The target was the SRCR domain of human neurotrypsin.

Target sequence: VRLMDGENKKEGRVEVFINGQWGTICDDGWTDKDAAVICRQLGYKGPARARTMAYFGEGKGPIHVDNVKCTGNERSLADCIKQDIGRHNCRHSEDAGVICDY

Starting minibinder sequence: NHHGGGEEEEEERQRRLLNRFNHLVLKADAAANAGDVKELMRLIAEMKKLAAQIKDPEDKKNIAIAFEYVDELLAELLQ

Structure prediction before any mutation:
């Protein structure tokens, strides 16, 4: 997991490495609970904020994940409920982002 | 899908193997973020077991790239 195209390293478009490629997460159902898990996975301990509609710009490559539904207590994205990798009905104009330690 | 030639059952098994492999990559990434060298090494071993059973050439290419990624994560932790 990496954050891309933020003003600093604590924010950006969320990208994950799956199937040999960096790809994005669709913002369908994307909330601050999901952002909290991403930020926690990256080692941030402060408040987390979700961003939608490619707030940090559109990514390249595949859209790997859609409908991420974290409770907010998971240690990582791997533990959250989500659609099967590669299944989505999205465009990169819907790429999800986070702001950590805001 | 009602009676299988072995090809349809093998194709479904291959999809399940790839899904499991991809989930292990997500777990390996999380283990690396946590600095958990032992868990990352365990996950890489499990990835190798699954990779040995995957037949599709394009999947094999993507798997090789995935191993390059996770091996670099491990190398960074061991520095």
């Amino acid at each position: 997991v990496r954050l891309m195209d933020g003003e600093n390293k604590k924010e950006g478009r969320v990208e994950v490495f799956i199937n040999g490629q960096w790809g994005t997460i669709c913002d369908d159902g994307w909330t601050d609970k999901d952002a909290a898990v991403i930020c926690r996975q990256l080692g941030y301990k402060g408040p987390a904020r979700a961003r939608t509609m490619a707030y940090f710009g559109e990514g390249k490559g595949p859209i790997h994940v859609d409908n991420v539904k974290c409770t907010g207590n998971e240690r990582s994205l791997a533990d959250c409920i989500k659609q099967d990798i590669g299944r989505h009905n999205c465009r990169h104009s819907e790429d999800a982002g986070v702001i950590c330690d805001y | 899908n009602h009676h299988g030639g072995g090809e349809e059952e093998e194709e479904e098994r291959q999809r399940r193997l790839l899904n499991r492999f991809n989930h292990l990559v997500l777990k390996a990434d999380a283990a690396a973020n946590a600095g958990d060298v032992k868990e990352l090494m365990r996950l890489i071993a499990e990835m190798k077991k699954l990779a040995a059973q995957i037949k599709d050439p394009e999947d094999k290419k993507n798997i090789a790239i995935a191993f390059e990624y996770v091996d670099e994560l491990l190398a960074e932790l061991l520095q």

The binding outcomes below were computed from predicted structures, and neither was measured.

The first mutant carried N62A, in binder helix 3, where the asparagine had rested against N19 in a target loop. Predicted binding was about the same, and the starting sequence remained the working design. Alanine still touched target N19, which suggested that the amide added little at this stage.

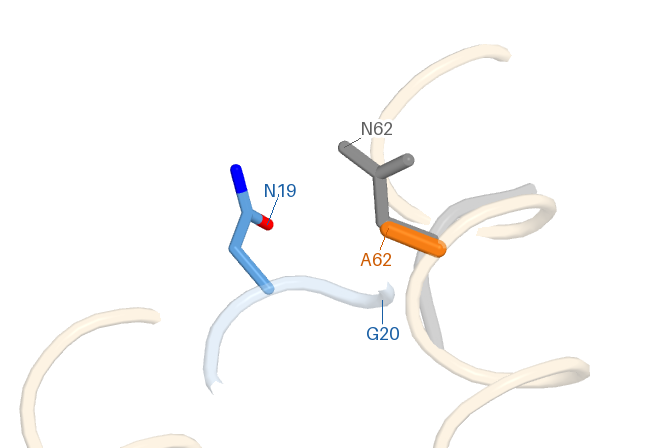
N62A near target N19 and G20, with the old side chain in gray, the new one in orange and target residues in blue. Each close-up shows one of several predicted models, with close polar atoms joined by dashes; some don't hold up in repeat predictions, and the text doesn't count them.

N33D/K60R paired a replacement in helix 1, where N33 had leaned on target Q41, with one in helix 3, where K60 had no lasting contact with the target. The pair was predicted to stabilize the complex slightly and entered the working design. D33 kept the packing against Q41 and added a hydrogen bond to it, while R60 formed no consistent contact. Binder H23 also met target A78, and binder N62 gained a hydrogen bond to target N19. A carboxylate is a good acceptor for a glutamine amide, but the small gain could not be assigned to either replacement alone.

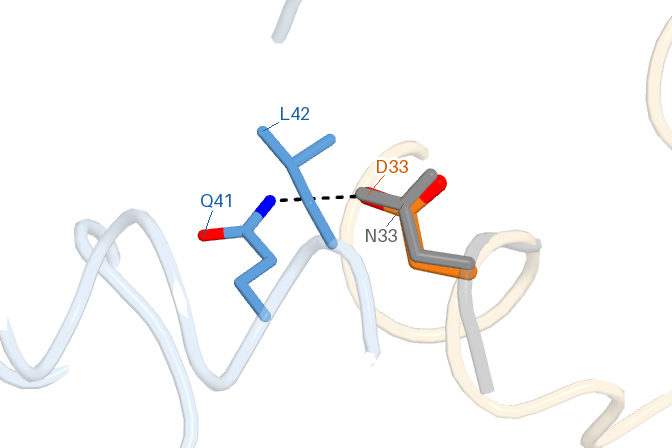
N33D beside target Q41 and L42.

D33F put an aromatic ring in place of the aspartate bonded to target Q41. It made little difference to predicted binding, so D33 stayed. The ring left Q41 for L42 in the same target helix. Binder H23 traded target A78 for contact with I85 and a hydrogen bond to K82, while binder K27 took over at A78. The new contacts may have roughly compensated for those lost.

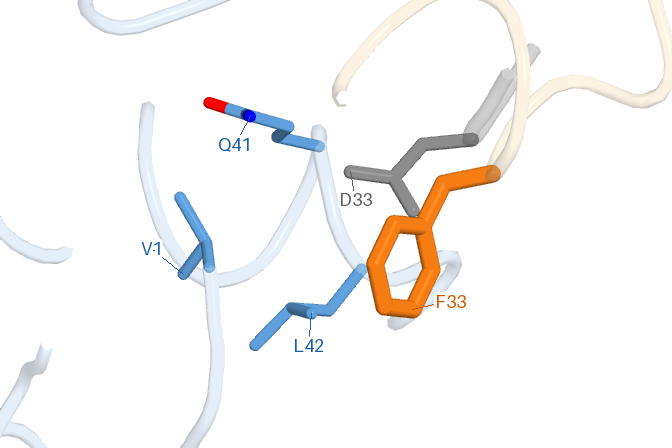
D33F with target V1, Q41 and L42.

D29E lengthened a helix 1 side chain that had hydrogen-bonded to the backbone of target V1. This mutant was a poorer predicted binder and was set aside. Glutamate kept the V1 bond, and binder N22 gained one to target N19. However, binder H23 came away from target A78, binder I65 left target F17, and binder N62 lost its bond to target N19. Fitting an extra methylene behind the same hydrogen bond probably shifted the binder on the target surface.

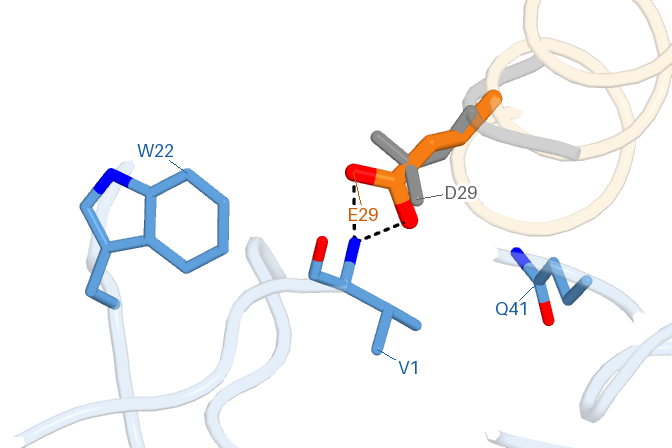
D29E with target V1, W22 and Q41.

K38E reversed a charge in helix 2, at a lysine with no persistent target contact. The predicted stability of the complex was essentially unchanged, and the replacement was not kept. Glutamate did not engage the target either, so the position was probably too distant for its charge to matter.

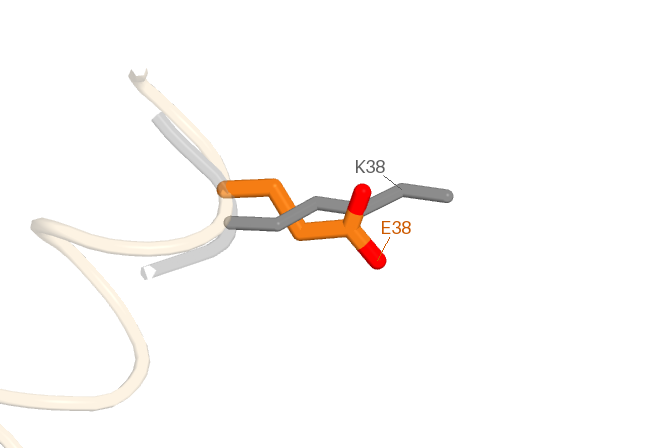
K38E, with no target residue close enough to be drawn.

N19Q extended the binder's own N19, in helix 1, which had only grazed target loop residues D84 and I85. The mutant was expected to be a stronger binder and became the working design. Glutamine lay against both residues and formed a hydrogen bond to the I85 backbone. One more methylene apparently carried the amide within reach of a main-chain partner that asparagine had been too short to use.

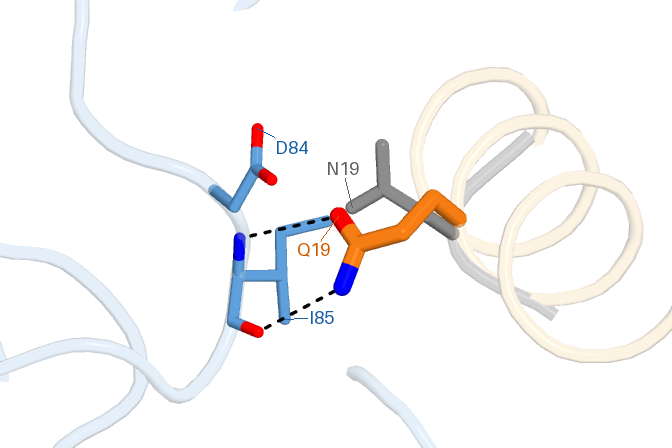
Binder replacement N19Q beside target D84 and I85.

V25F enlarged a helix 1 residue that had made glancing contact with F17 on a target strand. It was predicted to destabilize the complex greatly, and valine was retained. The new ring did press against F17, and binder N22 and A30 picked up contacts with target I85 and Q41, respectively, while binder N62 lost its bond to target N19. The contacts alone did not explain so large a penalty, though a rigid ring may have been hard to accommodate here.

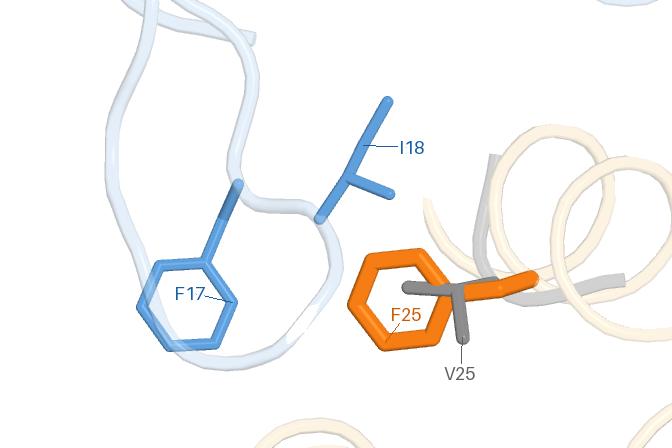
V25F next to target F17 and I18.

D29Q/Y69M altered both the aspartate bonded to the target V1 backbone and the helix 3 tyrosine that lay against target F17 and W22. The result was a much poorer predicted binder, and neither replacement was carried forward. Q29 left V1 to touch F17 and bond to its backbone, while M69 held F17 but lost W22. Binder N22 gained contact with target I85 and took over from N62 in bonding to target N19, and binder L26 reached target V16. Loss of the V1 bond, the aromatic packing or both could have been responsible.

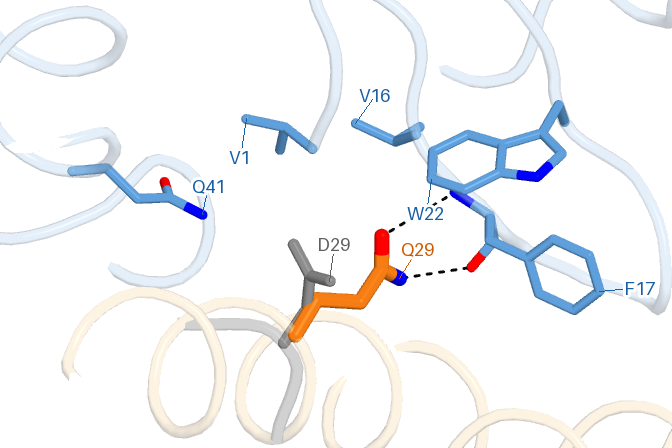
D29Q among target V1, V16, F17, W22 and Q41.

V25M returned to the valine that skimmed target F17. The mutant was expected to be neither a stronger nor a weaker binder, and the working design kept V25. Methionine settled against F17, binder N22 and L26 met target I85 and V16, respectively, and binder D29 bonded to target Q41. A flexible chain seemed to fit where phenylalanine had not, but closer contact with F17 from this position brought no predicted benefit in either case.

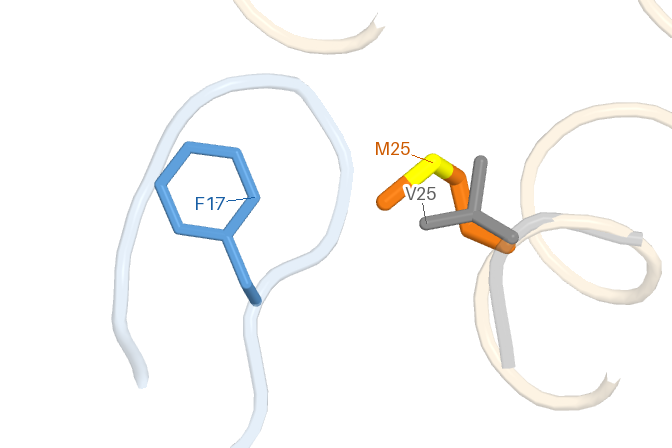
V25M next to target F17.

D29M placed a nonpolar side chain at the site of the hydrogen bond to the target V1 backbone. The replacement was predicted to destabilize the complex and was dropped. Methionine spread over target V1, V16, F17 and W22 but did not make the bond. Binder R15 came close to the like charge of target R87, and binder N22 touched target I85 and again replaced N62 as the bonding partner of target N19. Broader packing apparently did not make up for these changes. Together with D29E, this suggested that both the short reach and the polarity of aspartate mattered.

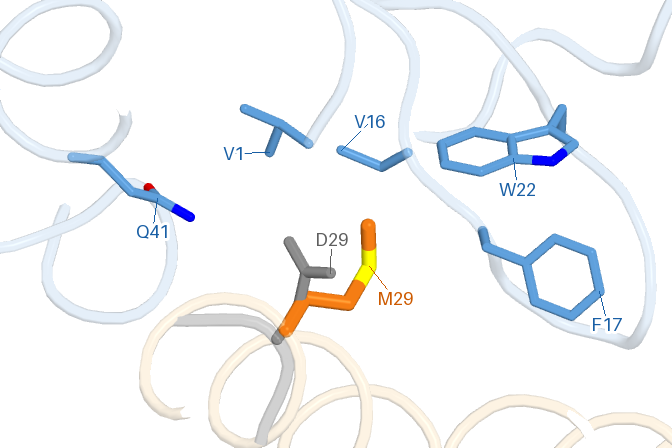
D29M among target V1, V16, F17, W22 and Q41.

Y69Q exchanged the tyrosine lying on target F17 and W22 for an amide. This mutant was expected to be a far weaker binder, so Y69 stayed. The binder could no longer be placed reliably on the target, leaving no new contacts to interpret. The two aromatic strand residues probably needed a broad, largely nonpolar partner, a reading also consistent with the earlier double mutant containing Y69M.

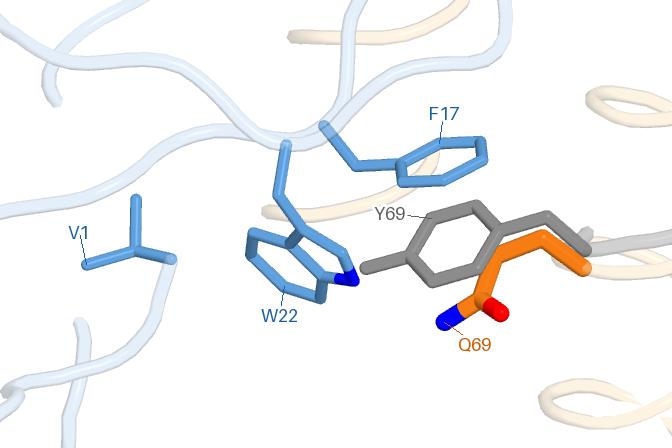
Y69Q with target V1, F17 and W22.

A30Y introduced a large ring in helix 1, where alanine had lightly brushed target Q41 and S76. A much poorer predicted binder resulted, and alanine was kept. Tyrosine contacted target Q41, R75 and S76, and binder N22 met target I85. Binder D33, however, lost both its packing and its hydrogen bond with Q41, and binder N62 lost its bond to target N19. The ring likely acted as a wedge where the helix otherwise sat close to the target.

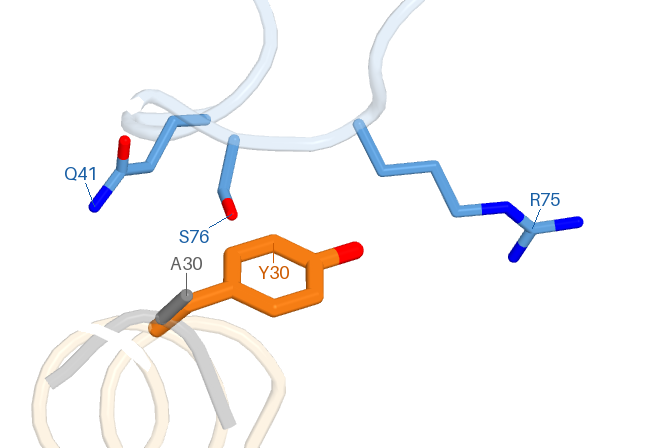
A30Y with target Q41, R75 and S76.

D33N restored the starting residue where aspartate had touched and hydrogen-bonded to target Q41. Predicted binding hardly moved, and D33 remained in the working design. Asparagine kept the packing without the bond, while binder N22, L26 and A30 gained contacts with target I85, V16 and Q41, respectively. As with D33F, the bond appeared dispensable, a further reason not to credit the earlier slight gain to N33D alone.

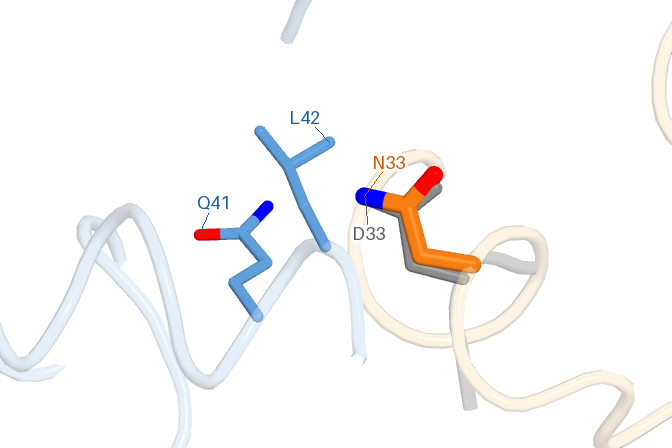
D33N beside target Q41 and L42.

Q19I put a branched hydrocarbon in place of the binder glutamine that lay on target D84 and I85 and bonded to the I85 backbone. The mutant was expected to be a weaker binder and was not adopted. Isoleucine made only faint contact with I85. Binder L26 and I65 lost target A78 and F17, respectively, and binder N62 lost its bond to target N19, although binder N22 now engaged that residue and binder D29 bonded to target Q41. Set beside the asparagine result, this suggested that the site called for both length and a hydrogen-bonding tip.

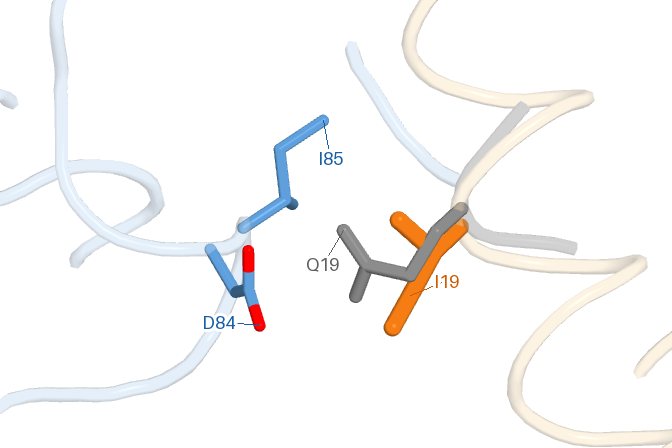
Q19I beside target D84 and I85.

A66V added two methyl groups to a helix 3 residue that had scarcely reached target F17. It was predicted to stabilize the complex and joined the working design. Valine rested on target N19, while binder N22 gained contact with target I85 and binder L26 with target V16. The modest extra bulk probably filled space beside the target loop and helped seat helix 1. Binder N62 lost its bond to target N19 here too, so that loss alone was unlikely to explain the earlier setbacks.

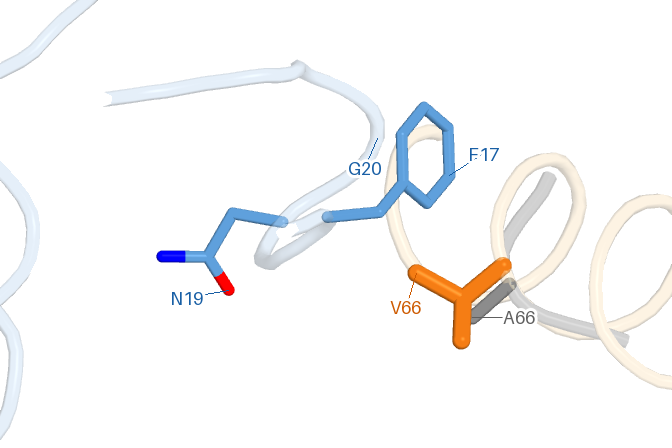
A66V with target F17, N19 and G20.

L18F changed a helix 1 leucine that had been in marginal contact with target N19. This was a poorer predicted binder, and leucine was retained. The ring leaned on target N19 and binder N62 regained its bond there, but binder L26 lost target V16. Added bulk against the loop may have eased helix 1 away from its nonpolar contact on the strand.

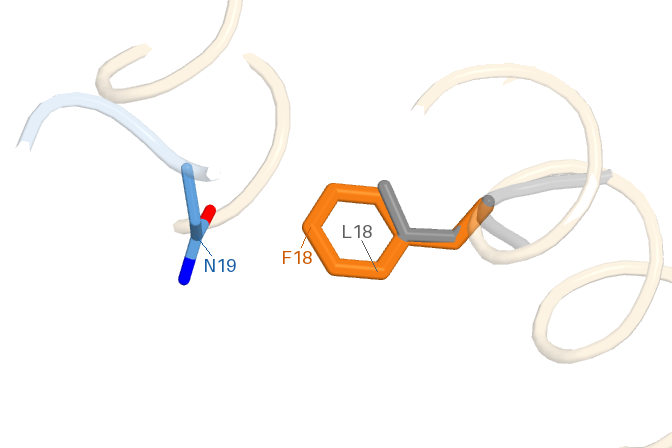
Binder replacement L18F next to target N19.

The best design overall carried N19Q/N33D/K60R/A66V. It was a far better predicted binder than the starting sequence, and its interface was modelled with confidence.

Final sequence: NHHGGGEEEEEERQRRLLQRFNHLVLKADAAADAGDVKELMRLIAEMKKLAAQIKDPEDRKNIAIVFEYVDELLAELLQ

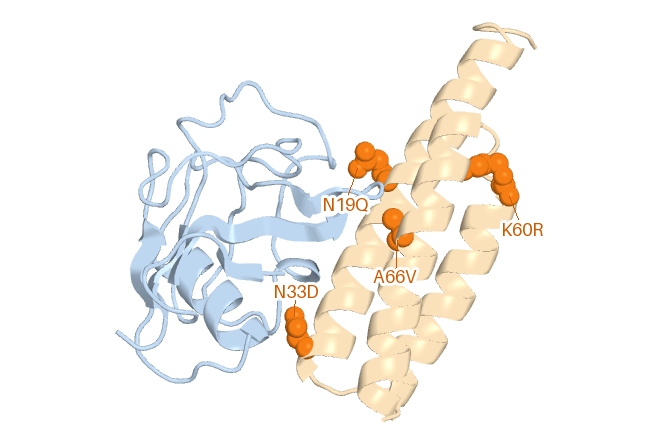
The whole final complex, with the target in pale blue, the binder in pale orange and side chains that differ from the start as orange spheres.

Taken together, the predictions favored a binder that presented helices 1 and 3, with nonpolar packing flanked by hydrogen bonds to the target backbone. The clearest preferences were for an aromatic Y69 against target F17 and W22, a short, polar D29 bonded to target V1, a Q19 long enough to bond to target I85, and a compact V66 against target N19. Binder L26 covered target V16, I18 and A78, binder I65 lay on target F17 and G20, and binder N22 and H23 added further contacts, though none of these positions was varied. Binder position 33 accepted aspartate, asparagine or phenylalanine, position 62 tolerated alanine in the starting design, and position 38 tolerated a charge reversal. The predictions disfavored aromatic rings at binder positions 18, 25 and 30, longer side chains at 29, and removal of the amide at 19 or the ring at 69, even when the new residue touched more of the target.